# Side-chain changes in a nanobody against a CesT family chaperone

A protein surface that mixes exposed hydrophobic side chains with charged ones poses two problems: a binder must cover the nonpolar groups and compensate any charges it removes from water. The site considered here, formed largely by β-strands of a CesT family type III secretion system chaperone from Mailhella, is such a surface.

Target sequence: MLEHEIEAFGRRIGLESLSFSPEGLVRLDIANIGSFYLEKAEDNGRGEILAYLSAPLPEHDTAAVRRLLALCDYRRGLPMPLAAGFFSGRGMLLTRMEEEKVTAASLENALRFLADLMHGA

Starting binder, a 122-residue nanobody: QVQLQESGGGSVQPGGSLTLSCAASGYTSSIKLMGWFRQAPGKENEGVAAIRTRSGRTTYADSVKGRFTISRDNAKDTVYLRMNSLKPEDTAIYYCASSKFAVFLIGAFDYWGQGTQVTVSS

All structures and binding outcomes described here are computed, not measured. Each variant is made from, and compared with, the best design so far, called the template. Numbering is sequential along each chain and follows no antibody scheme. All changes are in the binder, whose recognition loops are CDR1, CDR2 and CDR3.

## 1. Phe101Asn/Tyr111Leu

In CDR3, Phe101 rests against target Glu39, Ala41, Glu48 and Leu50, while the binder's Tyr111 hydrogen-bonds to target Asp43. Predicted binding after Phe101Asn/Tyr111Leu is far worse than that of the template. No reliable bound structure emerges. Lost aromatic packing is a plausible cause, but the effects of the two changes cannot be separated.

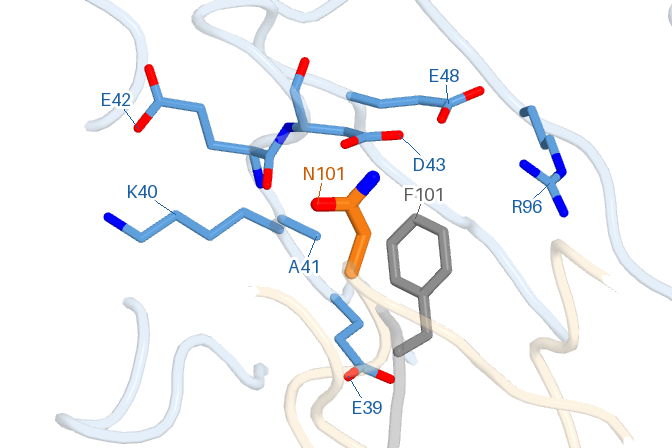
Phe101Asn overlaid on the template's pose near target Glu39, Ala41 and Glu48, with the old side chain gray, the new one orange and target residues blue. These views use one predicted model apiece and draw its polar contacts as dashes; a bond that most other predictions lack is treated as absent in the text.

## 2. Ala102Leu

Ala102 in CDR3 hydrogen-bonds through its backbone to target Glu39. Relative to the template, Ala102Leu is predicted to make the nanobody a better binder, and this variant becomes the template.

Leucine keeps the bond and adds packing against target Glu23 and Glu39, which probably seats the loop more firmly. Binder Arg52 and Lys100 gain salt bridges to target Glu23 and Asp43, respectively, and the backbone of binder Val103 bonds to target Glu39. Binder Tyr111 loses its hydrogen bond, and Lys100 is no longer near the like charge of target Arg96.

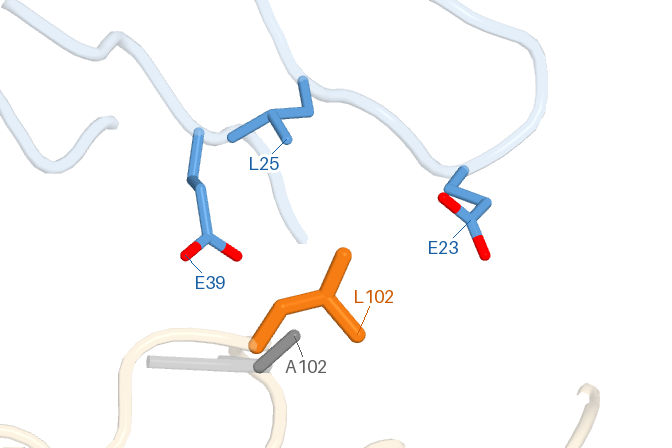
Ala102Leu with target Glu23, Leu25 and Glu39.

## 3. Ala108Glu

Ala108 in CDR3 only grazes target Leu50, Leu94 and Arg96. With Ala108Glu in place, the modelled binder appears to outbind the template, and the change is carried forward. The new carboxylate forms a salt bridge with target Arg96, the likely source of the gain.

Elsewhere, binder Arg54, Ser55 and Asp62 gain hydrogen bonds to target Pro22, Glu23 and Ser88, respectively. Binder Tyr27, Lys32 and Lys100 lose their respective contacts with target Asn44, Glu23 and Ala41.

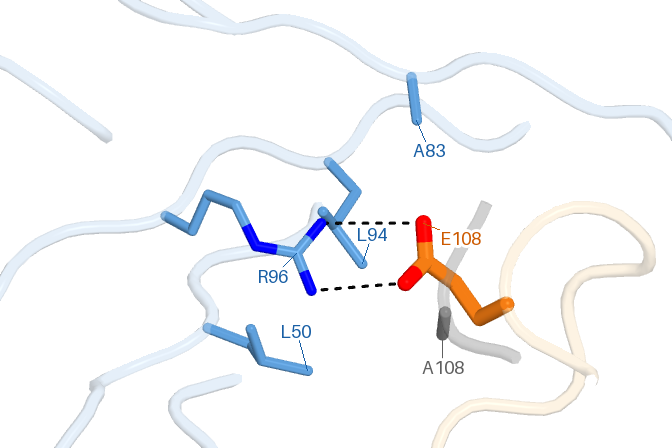
Ala108Glu with target Leu50, Leu94 and Arg96.

## 4. Glu108Asp

Glu108 pairs with target Arg96. If Glu108Asp is made, the binder is expected to bind far worse than the template. The variant cannot be placed on the target with confidence. Aspartate keeps the charge but is one methylene shorter, suggesting that reach matters as well as charge.

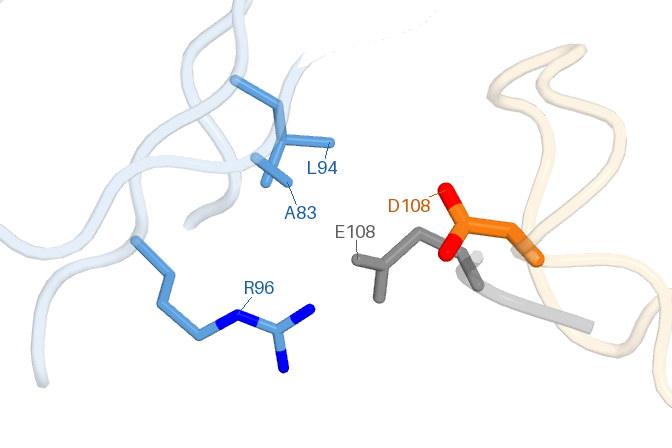
Glu108Asp with target Ala83, Leu94 and Arg96.

## 5. Lys100Asn

Lys100 in CDR3 forms a salt bridge with target Asp43. With Lys100Asn, predicted binding goes down from the template's level. Asparagine makes no persistent contact with the target, presumably because a short, neutral amide cannot replace a long cationic side chain beside this acidic stretch.

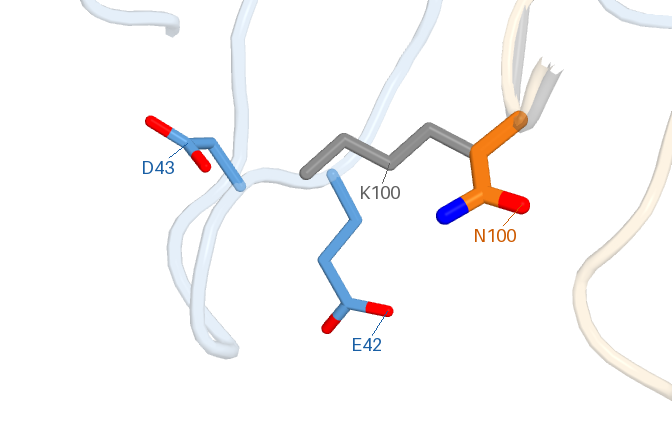
Lys100Asn with target Glu42 and Asp43.

## 6. Leu102Gly

In the template, Leu102 lies against target Glu23, Leu25 and Glu39, and its backbone bonds to the last of these. Set against the template, the Leu102Gly variant is far inferior in computed binding. Its bound orientation is uncertain. Glycine removes the side chain and frees the backbone, and either effect could unseat the loop.

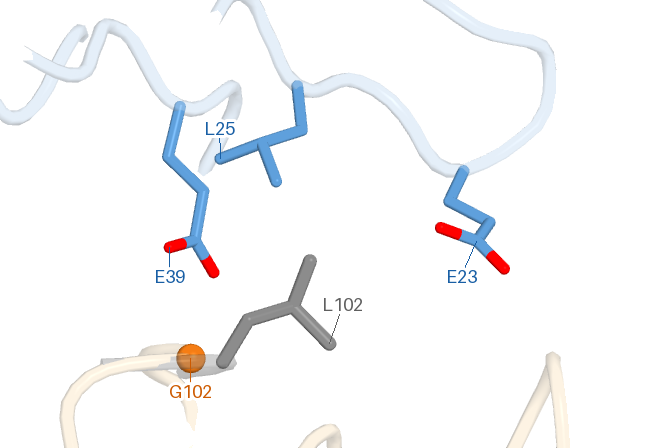
Leu102Gly with target Glu23, Leu25 and Glu39.

## 7. Val103Leu

Val103 in CDR3 nestles against target Tyr52, Met92 and Leu94, with a backbone hydrogen bond to target Glu39. Predicted binding after Val103Leu is much worse than that of the template. No dependable complex is obtained. Leucine is also hydrophobic, so shape is the likelier problem: it branches one carbon farther from the backbone and may fit this patch poorly.

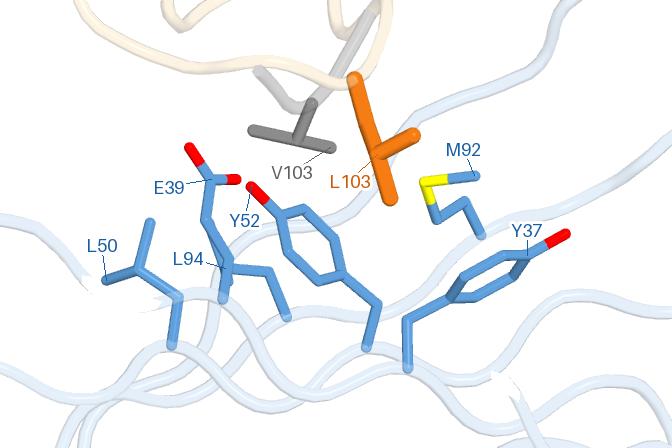
Val103Leu with target Glu39, Tyr52, Met92 and Leu94.

## 8. Phe104Ser

Phe104 in CDR3 leans on target Phe87. Relative to the template, Phe104Ser is predicted to make the nanobody a much poorer binder. No binding geometry is well supported. A small hydroxyl side chain probably cannot replace the nonpolar contact between two phenylalanines.

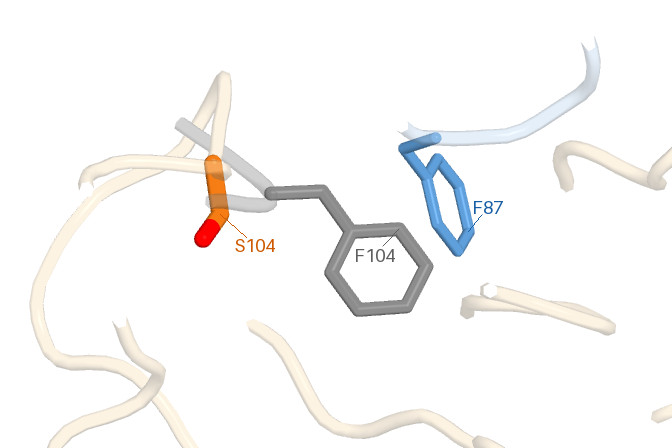
Phe104Ser with target Phe87.

## 9. Leu102Val

Leu102 spans target Glu23, Leu25 and Glu39. With Leu102Val in place, the modelled binder appears to underperform the template by a wide margin. The new contacts cannot be assigned reliably. Valine may lack leucine's reach, and its β-branch may crowd the backbone where it bonds to target Glu39.

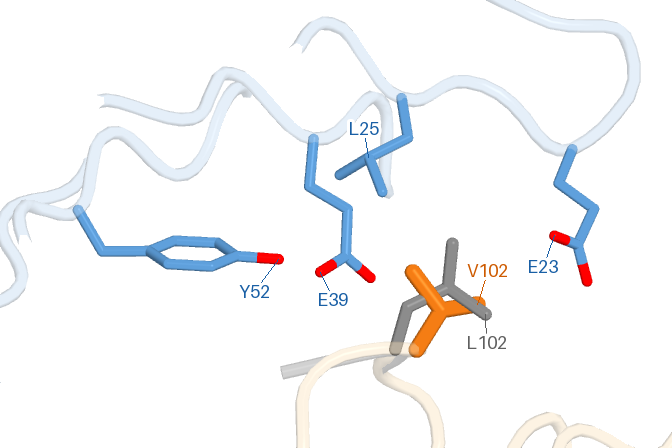
Leu102Val overlaid on the template's pose, with target Glu23, Leu25, Glu39 and Tyr52.

## 10. Leu102Asp/Leu105Val

Leu102 touches target Glu23, Leu25 and Glu39, while the binder's Leu105 covers target Gly85, Met92 and Leu94. If Leu102Asp/Leu105Val is made, the binder is expected to bind far worse than the template. Its position on the target is unresolved. Aspartate could be repelled by the two glutamates, and valine could leave a packing gap, but neither change is tested alone.

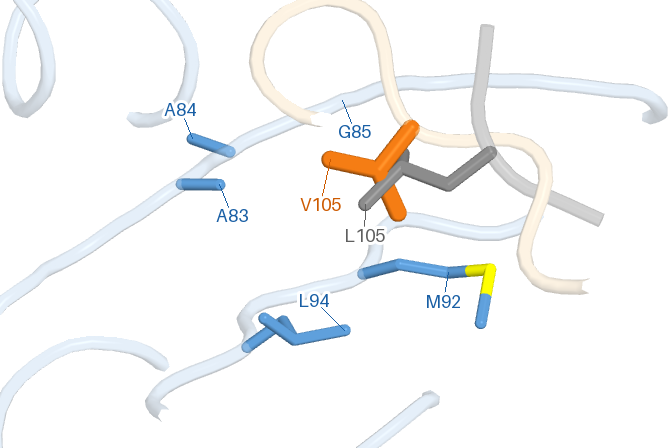
Leu105Val with target Gly85, Met92 and Leu94.

## 11. Lys32Ala

In the template, Lys32 of CDR1 hydrogen-bonds to the backbone of target Lys40. With Lys32Ala, predicted binding drops sharply. Alanine makes no lasting contact, and the binder also loses the Arg54 hydrogen bond to target Pro22 and the Lys100 salt bridge to target Asp43. Lys32 may therefore help to position the neighbouring loops on the target.

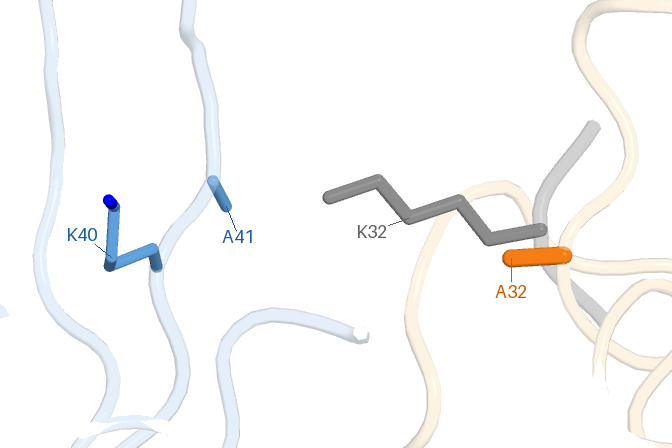
Lys32Ala with target Lys40 and Ala41.

## 12. Arg54Pro/Val103Leu

Arg54 in CDR2 lies against target Pro22 and hydrogen-bonds to its backbone, while binder Val103 contacts target Glu39, Tyr52, Met92 and Leu94. Compared with the template, the Arg54Pro/Val103Leu variant proves far inferior in computed binding. No trustworthy arrangement of the two chains is found. Val103Leu alone gives a large predicted loss and could account for this one, leaving the effect of proline unknown.

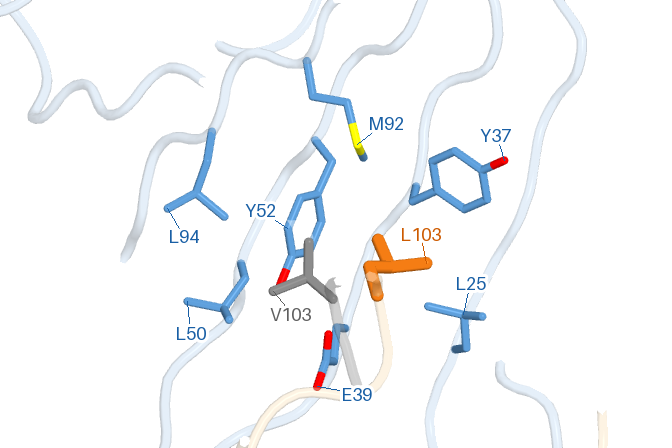
Val103Leu with target Leu25, Glu39, Tyr52, Met92 and Leu94.

## 13. Arg54Ser

Arg54 engages target Pro22 through both packing and a hydrogen bond. Predicted binding after Arg54Ser is on par with that of the template, which is retained. Serine hydrogen-bonds to target Glu23 instead, and this new contact may offset those lost.

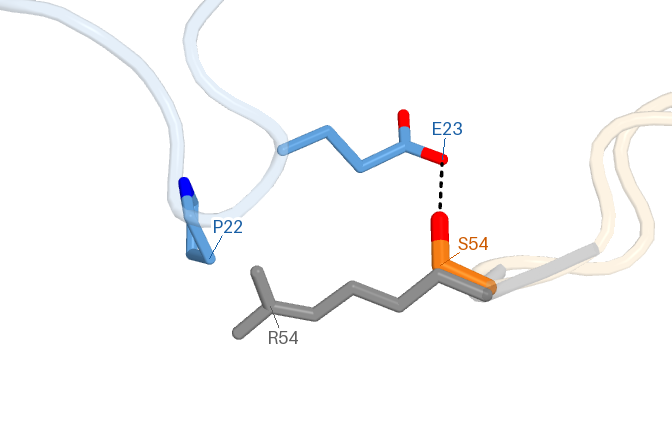
Arg54Ser with target Pro22 and Glu23.

## 14. Arg54Met/Phe101Tyr

Arg54 contacts target Pro22, and the binder's Phe101 sits on target Ala41 and Leu50. Relative to the template, Arg54Met/Phe101Tyr is predicted to make the nanobody a better binder, and both changes are carried forward.

Methionine gives up arginine's hydrogen bond but lies along target Pro22 and Glu23. Tyrosine preserves the ring contacts and adds packing and a hydrogen bond with target Glu48, a natural partner for a phenolic hydroxyl. Either change, or both, may supply the gain.

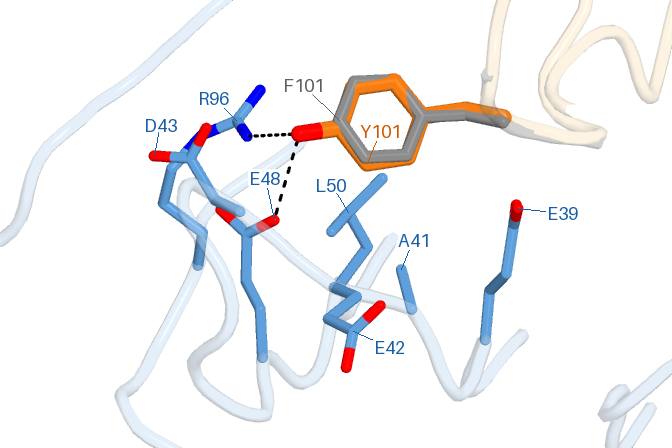
Phe101Tyr with target Ala41, Glu48 and Leu50.

## 15. Val103Ile

Val103 still meets target Tyr52, Met92 and Leu94 and bonds through its backbone to target Glu39. With Val103Ile in place, the modelled binder appears to match the template, and the change is not adopted. Isoleucine keeps all these contacts, and binder Glu108 gains packing against target Leu94. Isoleucine shares the β-branch of valine, which leucine lacks, so branching seems to matter more here than size.

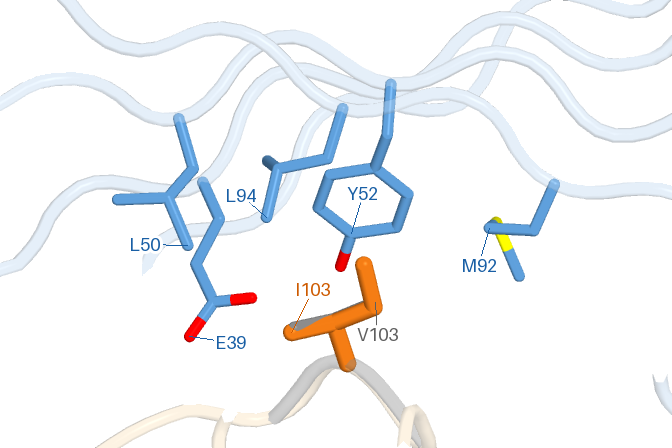
Val103Ile with target Glu39, Tyr52, Met92 and Leu94.

## 16. Lys32Ile

Lys32 retains its hydrogen bond to the backbone of target Lys40. With Lys32Ile, predicted binding falls far below that of the template. No convincing complex forms in the prediction. Together with Lys32Ala, this suggests that hydrophobic bulk cannot stand in for lysine's long, amine-tipped side chain.

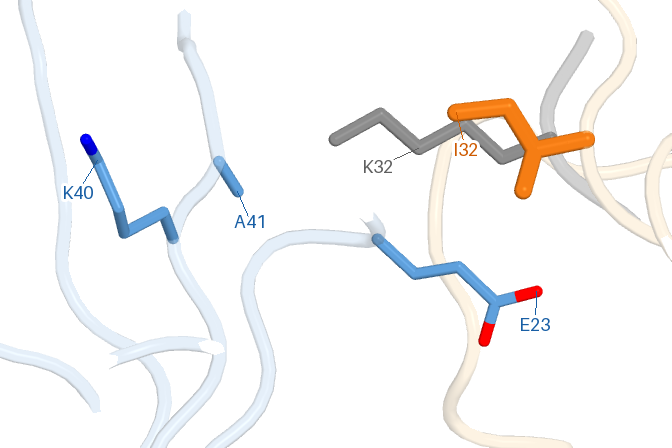
Lys32Ile with target Glu23, Lys40 and Ala41.

## Final design and preferences of the site

The best design overall is variant 14, which carries Arg54Met/Phe101Tyr/Ala102Leu/Ala108Glu. It is predicted to bind far better than the starting nanobody, and its interface is modelled with confidence.

Final sequence: QVQLQESGGGSVQPGGSLTLSCAASGYTSSIKLMGWFRQAPGKENEGVAAIRTMSGRTTYADSVKGRFTISRDNAKDTVYLRMNSLKPEDTAIYYCASSKYLVFLIGEFDYWGQGTQVTVSS

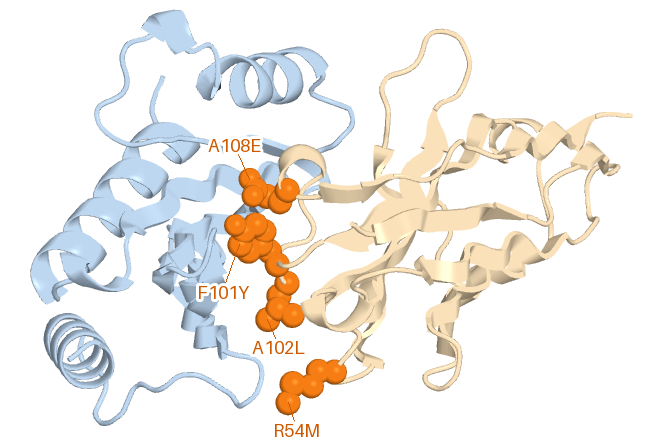
The whole final complex, with the target pale blue, the binder pale orange and the side chains that differ from the start as orange spheres.

The predictions favor an interface carried by a largely hydrophobic stretch of CDR3. Binder position 101 suits an aromatic ring over target Ala41 and Leu50, with tyrosine also able to bond to target Glu48. The binder does best with leucine at 102 and a β-branched valine or isoleucine at 103, both positions bonding through the backbone to target Glu39. Phenylalanine at 104 covers target Phe87. Leucine at 105 covers target Met92 and Leu94, although its contribution is not isolated.

Around this core, the predictions favor long, charged binder side chains: Glu108 for target Arg96, Lys100 for target Asp43, and Lys32 for the backbone of target Lys40. Binder position 54 is more permissive, accepting arginine, serine or, alongside Tyr101, methionine.

The changes to avoid, on these predictions, are replacing the aromatic rings with small polar groups, shrinking Leu102, placing leucine at 103, shortening Glu108, and trading Lys32 or Lys100 for a shorter neutral residue.